Nanobody replacements at a C-type lectin surface

The target is C-type lectin domain family 2 member D-like, from Durocryptodira.

Target sequence: VALKLGFDPPRSPAVPWCPDGWVGYLGKCYYFSEAEGNWTFSQSNCSSFGASLATIDTLPEKAFMLRYKGLSEHWIGLRREEGEPWRWVNGAEFNNLFEIRANGNCAYLNDKAVGSSWCHTLRNWICAQRDAYTKD

Starting nanobody, numbered sequentially along the chain: QVQLQESGGGLVQPGGSLRLSCAASGSISSIASMGWYRQDPGKGRELVALINSRGTTLYAGSVKGRFTISRDNAKNTVYLEMSSLKPEDTAVYYCNAQVRIGRFSDEQFWGQGTQVTVSS

The two are predicted to dock like this:
């Protein structure tokens, strides 16, 4: 089929699944930061893109994130107030999908699992948002 | 198992400068980051500046451009150069060290604090 050239109105650009520099996985786009920040800075950075620190809905999603992030520790969108249940940044209570190691109030991924630590620790972070084709 | 010794606090007039030092000793091989927090009377402790072993820094917005944190890795000492001091910088300044003690575990150590008073 020949391409149409110059005789129809310009078509809207194809909407990419994810913005440049973001990685798509099963309906979400993920950004793995090269910079480091504390938990609150990391969440603010993600919000400036219209995203949030990543939530994790399934164990395959967790495995993908652990594999793709490499060796650096990365903040995720899971935290608690002292003495309170863990909550995701979207407001949902943590459903014990996985163990959160240690006794901190902000959660992160190490090379194999989820830990928790003091929220001011400087780490890389992971932002997530729904991709362009699943936002509807 | 990590001891932190602050120095350099004191009384200074507005617009003045101070340099805080914090030396770490003891079981220091696993220090991941060091930094400074401050506490006003009747308020919670707030971050002032952090620096990690890779040299990444983070500053509170209220001090950015006026304070500089640096680290001497050979001496396990951090410095806070404070300039253009204002009365609202008056607080007890606490050194903090974050020490990795396991694959998932960090422990935090605090100094006893040093008073900084900026008085007109």
């Amino acid at each position: 089929v020949a391409l149409k050239l110059g005789f129809d109105p310009p078509r809207s650009p194809a909407v990419p699944w994810c913005p440049d520099g973001w990685v798509g996985y099963l309906g979400k786009c993920y950004y793995f930061s090269e910079a480091e920040g504390n938990w609150t800075f990391s969440q603010s950075n993600c919000s400036s893109f219209g995203a949030s620190l990543a939530t994790i809905d399934t164990l395959p999603e967790k495995a993908f994130m652990l594999r793709y992030k490499g060796l650096s520790e990365h903040w995720i969108g899971l935290r608690r107030e002292e003495g309170e249940p863990w909550r995701w940044v979207n407001g949902a209570e943590f459903n014990n999908l996985f163990e959160i190691r240690a006794n901190g109030n902000c959660a992160y991924l190490n090379d194999k699992a989820v830990g928790s630590s003091w929220c001011h620790t400087l780490r890389n972070w992971i932002c997530a948002q729904r991709d362009a084709y699943t936002k509807d | 198992q990590v001891q932190l010794q602050e120095s350099g606090g004191g009384l200074v007039q507005p617009g003045g400068s101070l340099r805080l030092s914090c030396a770490a000793s003891g079981s220091i091989s696993s220090i991941a980051s060091m930094g400074w927090y401050r506490q006003d009377p009747g308020k919670g402790r707030e971050l002032v500046a952090l620096i990690n072993s890779r040299g990444t820094t983070l500053y509170a917005g209220s001090v950015k451009g006026r304070f500089t944190i640096s680290r001497d890795n050979a001496k396990n000492t951090v410095y806070l150069e404070m300039s253009s001091l204002k009365p609202e910088d008056t607080a007890v300044y606490y050194c903090n060290a974050q020490v990795r003690i396991g694959r998932f575990s960090d422990e935090q150590f605090w100094g006893q604090g040093t008073q900084v008073t900026v008085s007109s």

All structures and binding changes here are computed predictions, not measurements.

Per the model, R100Q with F104R probably impairs recognition of the target severely. In the binder's CDR3, Arg100 forms a salt bridge with target Glu73, while Phe104 lies against target Arg101, Asn110, Ala113, Val114 and Gly115 and makes a backbone hydrogen bond to Tyr108. The variant cannot be placed reliably. Glutamine cannot keep the salt bridge, and a new arginine might repel target Arg101, but the effects cannot be separated. The starting design remains the template.

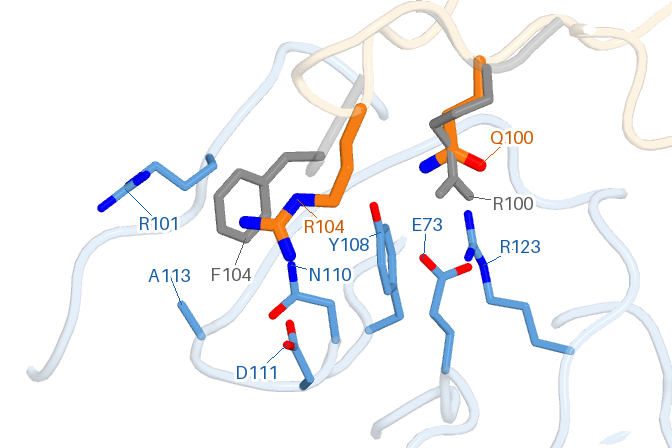
F104R and R100Q laid onto the earlier pose near target Glu73, Arg101 and Tyr108, with old side chains gray, new ones orange and target residues blue. The close-ups each come from a single predicted structure, whose polar contacts are dashed; the text goes by what most predictions agree on, which may be fewer bonds.

Let's talk about I28T with Q108H. The pair is predicted to help binding and enters the template. Binder position 28, in CDR1, makes no lasting contact as either residue, while CDR3 position 108 rests on target Trp118 before and after. A histidine ring may suit the indole better than an amide does, though this step does not isolate it.

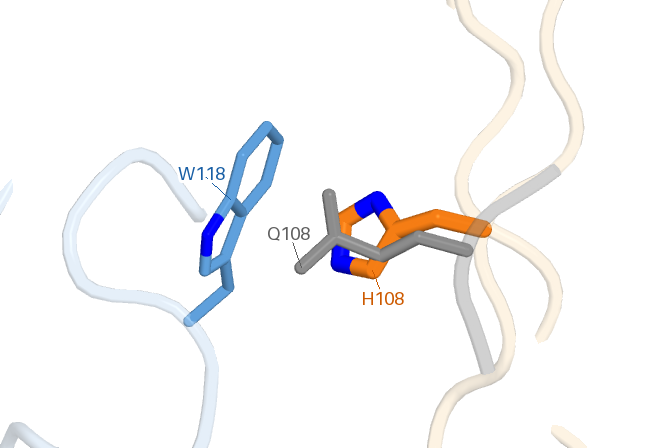
Q108H beside target Trp118.

In the L58I and R103N variant, the binder's modelled hold on the target is weaker, so the template stays. Isoleucine at CDR2 position 58 meets target Asn38, Phe41 and Leu122, just as leucine does. In CDR3, Arg103 only grazes the target, and asparagine gives up its faint contact with target Asp111. Such similar contacts do not really explain the loss.

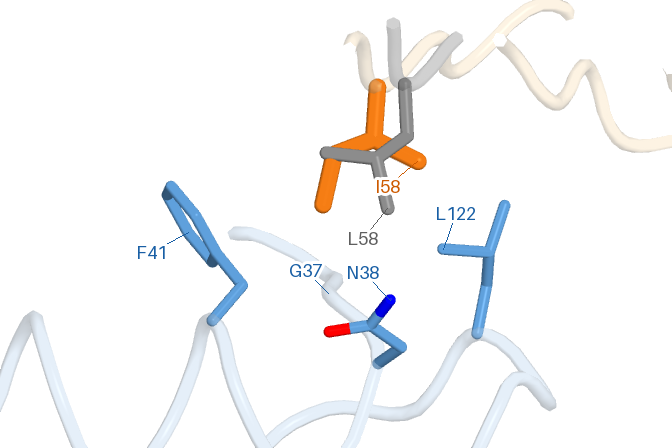
L58I near target Asn38, Phe41 and Leu122.

The model suggests that R100L with H108Q leaves recognition about the same, and neither is kept. Binder position 100 loses its salt bridge to target Glu73 but also escapes the like charge of target Arg123. The restored Gln108 still lies on target Trp118, which binder Gln98 now contacts too. Either these changes matter little or their effects cancel.

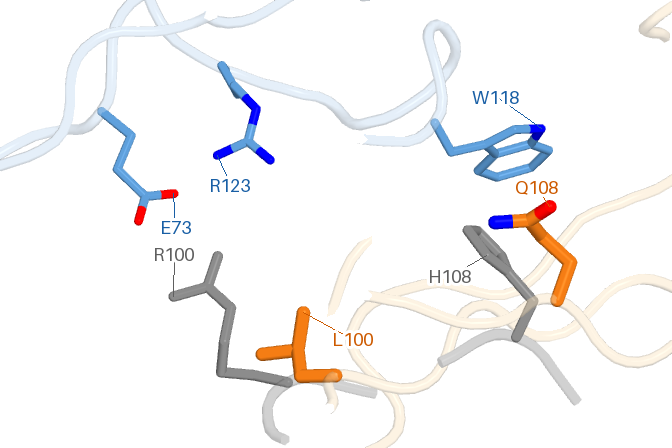
R100L and H108Q with target Glu73, Trp118 and Arg123.

Now take D106L. It hurts predicted binding badly and is dropped. Asp106 in CDR3 only brushes target Ser117 and Arg123 in the template, yet with leucine the model finds no convincing complex. The aspartate forms a salt bridge with Arg123 in the starting design, so its charge may matter more than the light contact suggests.

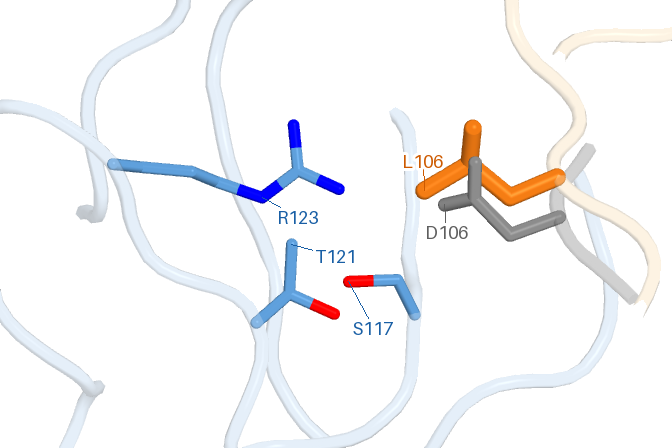
D106L near target Ser117, Thr121 and Arg123.

With N96I, the binder's computed hold is stronger, and the replacement joins the template. This position, at the base of CDR3, sits at the fringe of target Trp118 as either residue, but nearby binder Gln98 gains contact with that ring. The branched, nonpolar side chain may therefore act indirectly, by settling the loop.

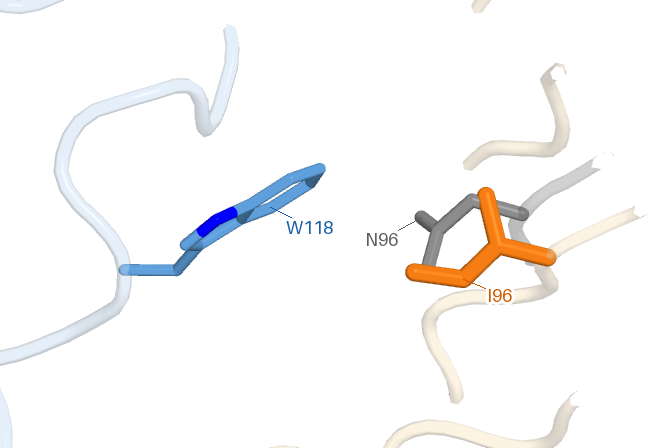
N96I beside target Trp118.

Per the model, Q98V probably impairs recognition greatly, so the template keeps Gln98. That glutamine both leans on target Trp118 and hydrogen-bonds to target Thr121, and valine preserves only the packing. The surrounding contacts also shift, with framework Tyr37 gaining target His120 as Leu47 loses it. A nonpolar contact alone seems insufficient here.

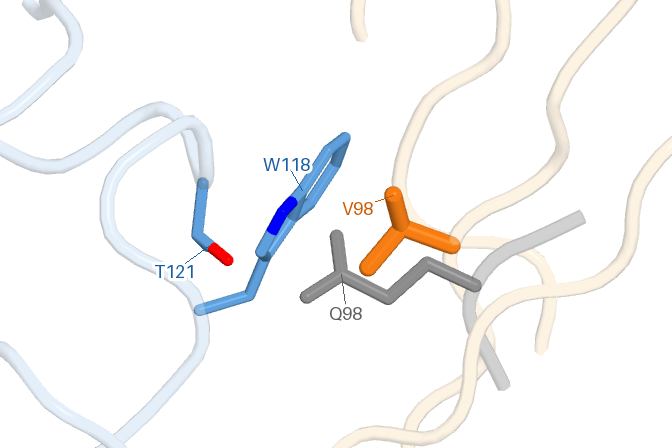
Q98V with target Trp118 and Thr121.

Consider R54N with F104H. This step sharply reduces predicted binding, yields no dependable docking and is set aside. Asparagine cannot reproduce the salt bridge from CDR2 Arg54 to target Glu36. Histidine offers a smaller, more polar ring to the patch around target Val114 and Gly115. Either could be responsible.

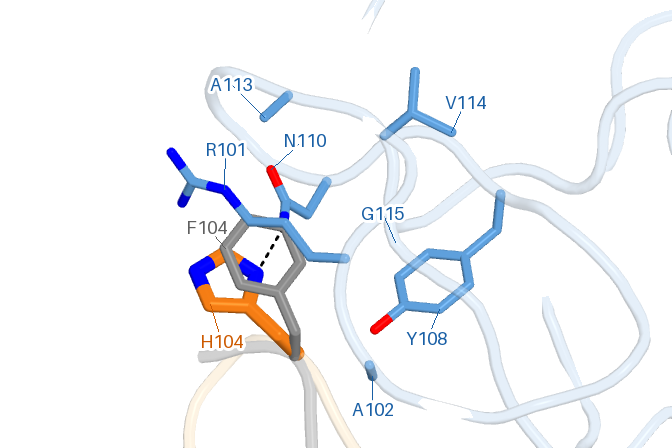
F104H among target Arg101, Tyr108, Asn110 and Val114.

In the T56H and F104P variant, the expected hold is far weaker, and the template stands. CDR2 Thr56 normally hydrogen-bonds to target Glu36 and touches Leu122, a fit that bulkier histidine may spoil. Proline at binder position 104 removes the aromatic ring and constrains a backbone that bonds to target Tyr108. Without a trustworthy structure, both explanations are conjecture.

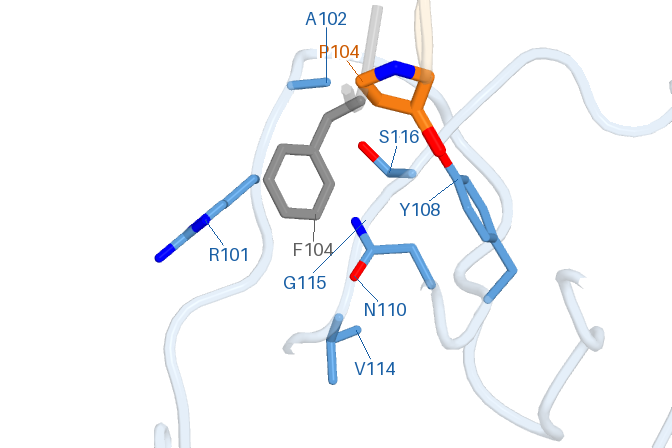
F104P near target Arg101, Tyr108, Asn110 and Gly115.

By the model's account, Q98A probably damages recognition heavily, and it is not retained. Alanine reaches neither target Trp118 nor Thr121, and binder Leu50 shifts from target Leu122 to His120. Together with the valine result, this suggests that the site favors glutamine's length and polar tip.

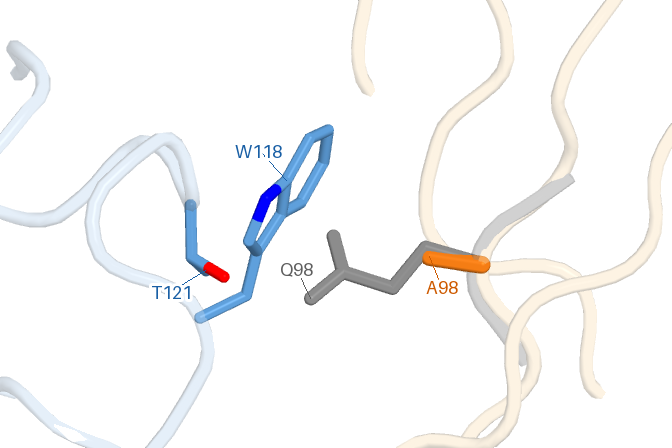
Q98A with target Trp118 and Thr121.

Let's turn to T56D with Q98N. The pair greatly hurts predicted binding and is discarded. Binder Asn98 keeps the hydrogen bond to target Thr121 but, being shorter, loses Trp118. Binder Asp56 gives up threonine's hydrogen bond to target Glu36 and puts a negative charge beside it, while Phe104 loses contact with target Gly115. Both replacements plausibly contribute.

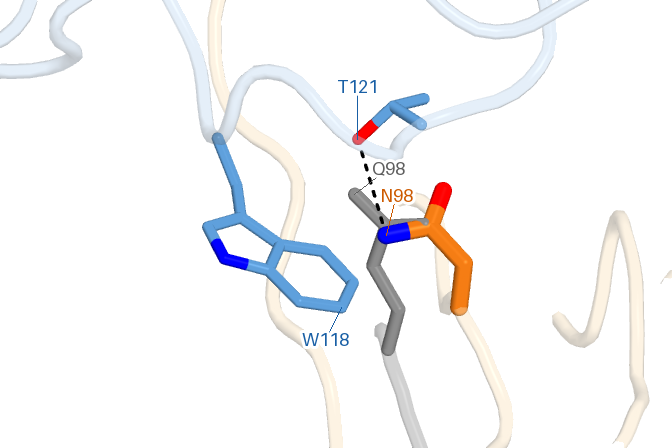
Q98N with target Trp118 and Thr121.

In the L58A and R103P variant, the modelled hold is stronger, and this becomes the template. Binder Ala58 withdraws from target Asn38 and only skims Leu122. Pro103 gives up the salt bridge that Arg103 makes to target Asp111 in the preceding template, and sits lightly near target Glu73, Tyr108 and Asn110. Lost contacts do not explain a gain. Proline might stiffen CDR3 in a useful shape, but neither replacement is tested alone.

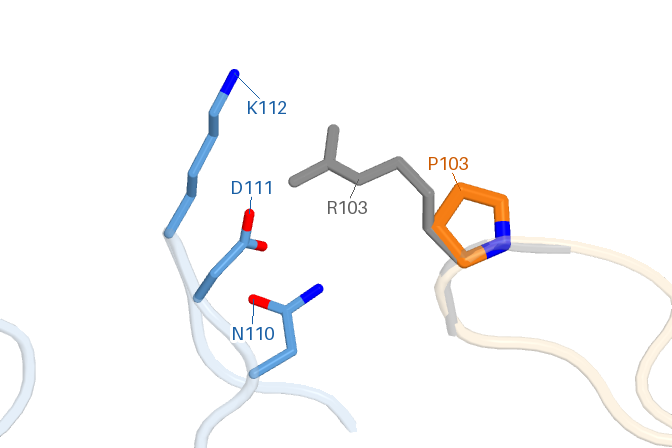
R103P near target Asn110, Asp111 and Lys112.

Per the model, T56N with F104I probably impairs recognition, so neither carries forward. Binder Asn56 still hydrogen-bonds to target Glu36 but leaves Leu122. Binder Ile104 keeps target Arg101 and Asn110 and makes the backbone bond to Tyr108, which the current template lacks, yet it loses Ala113, Val114 and Gly115. A flat ring appears to cover this patch more fully.

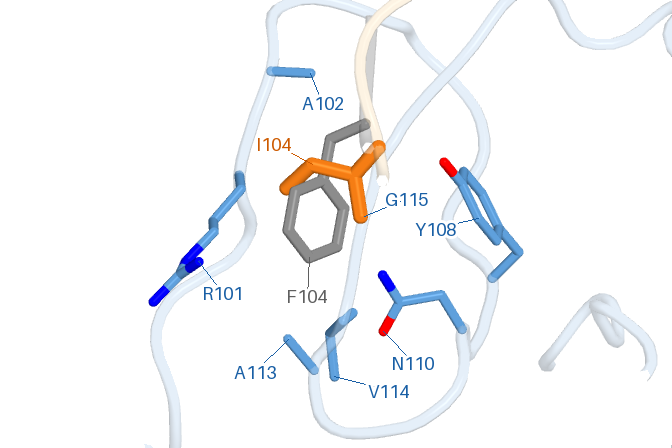
F104I among target Arg101, Asn110, Ala113, Val114 and Gly115.

Now for L50F with T56M. Predicted binding suffers greatly, and the template is unchanged. CDR2 Leu50 fits against target Trp118 and Leu122, where phenylalanine may be too large. Methionine lacks the hydroxyl that binder Thr56 offers target Glu36. The model settles on no clear arrangement, so crowding and lost bonding are only inferences.

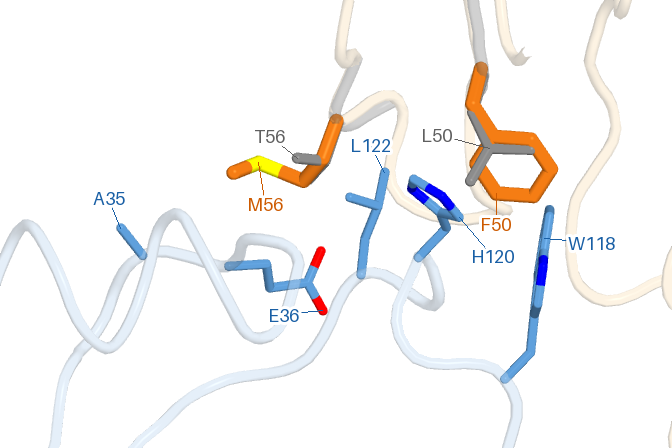
L50F and T56M laid onto the earlier pose near target Glu36, Trp118 and Leu122.

With F104Y and D106H, the computed hold is weaker, and the pair is left out. Binder Tyr104 retains the ring's contacts and adds hydrogen bonds to target Asn110 and, through the backbone, Tyr108. Binder His106 contacts the target only faintly and removes the negative charge near target Arg123, while Gln98 slips off target Trp118. A cost from losing aspartate would fit D106L, though the tyrosine may contribute too.

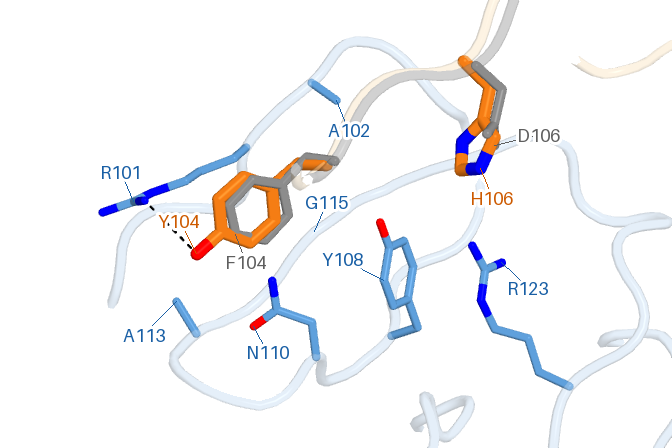
F104Y and D106H near target Arg101, Tyr108, Asn110 and Arg123.

The best design overall carries I28T, L58A, N96I, R103P and Q108H. Its interface is confidently modelled, and its predicted binding is far better than that of the start.

Final sequence: QVQLQESGGGLVQPGGSLRLSCAASGSTSSIASMGWYRQDPGKGRELVALINSRGTTAYAGSVKGRFTISRDNAKNTVYLEMSSLKPEDTAVYYCIAQVRIGPFSDEHFWGQGTQVTVSS

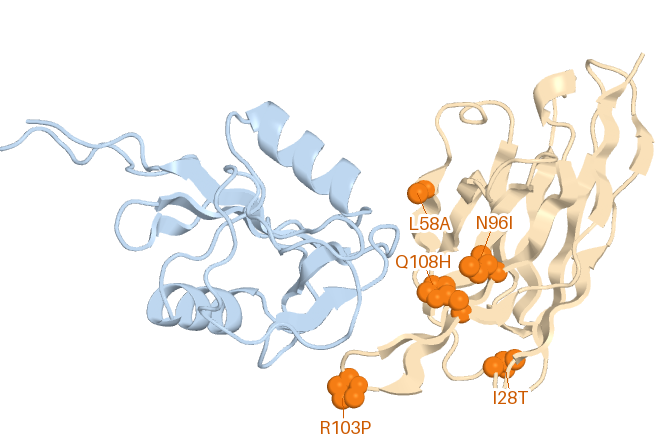
The final complex, with the target pale blue, the binder pale orange and side chains that differ from the start as orange spheres.

The predictions favor a binder that surrounds target Trp118, here with Tyr37, Leu47, Leu50, Gln98 and His108. The clearest preference is for glutamine at 98, long enough to meet that ring while bonding to target Thr121, with isoleucine nearby at 96. Phenylalanine at 104 covers the patch formed by target Arg101, Asn110 and Ala113 through Gly115. Every variant replacing it fares worse, although each carries another replacement. In CDR2, Asn52, Arg54 and Thr56 supply hydrogen bonds and a positive charge to target Glu36, and in CDR3 aspartate is favored at 106, near target Arg123.

On the binder, the model disfavors shortening residue 98 or putting leucine at 106. Less certainly, it disfavors extra bulk at 50, a bulky or acidic residue at 56 and losing the ring at 104. The salt bridges from Arg100 and Arg103 appear more negotiable, and proline at 103 paired with alanine at 58 is favored despite making less contact.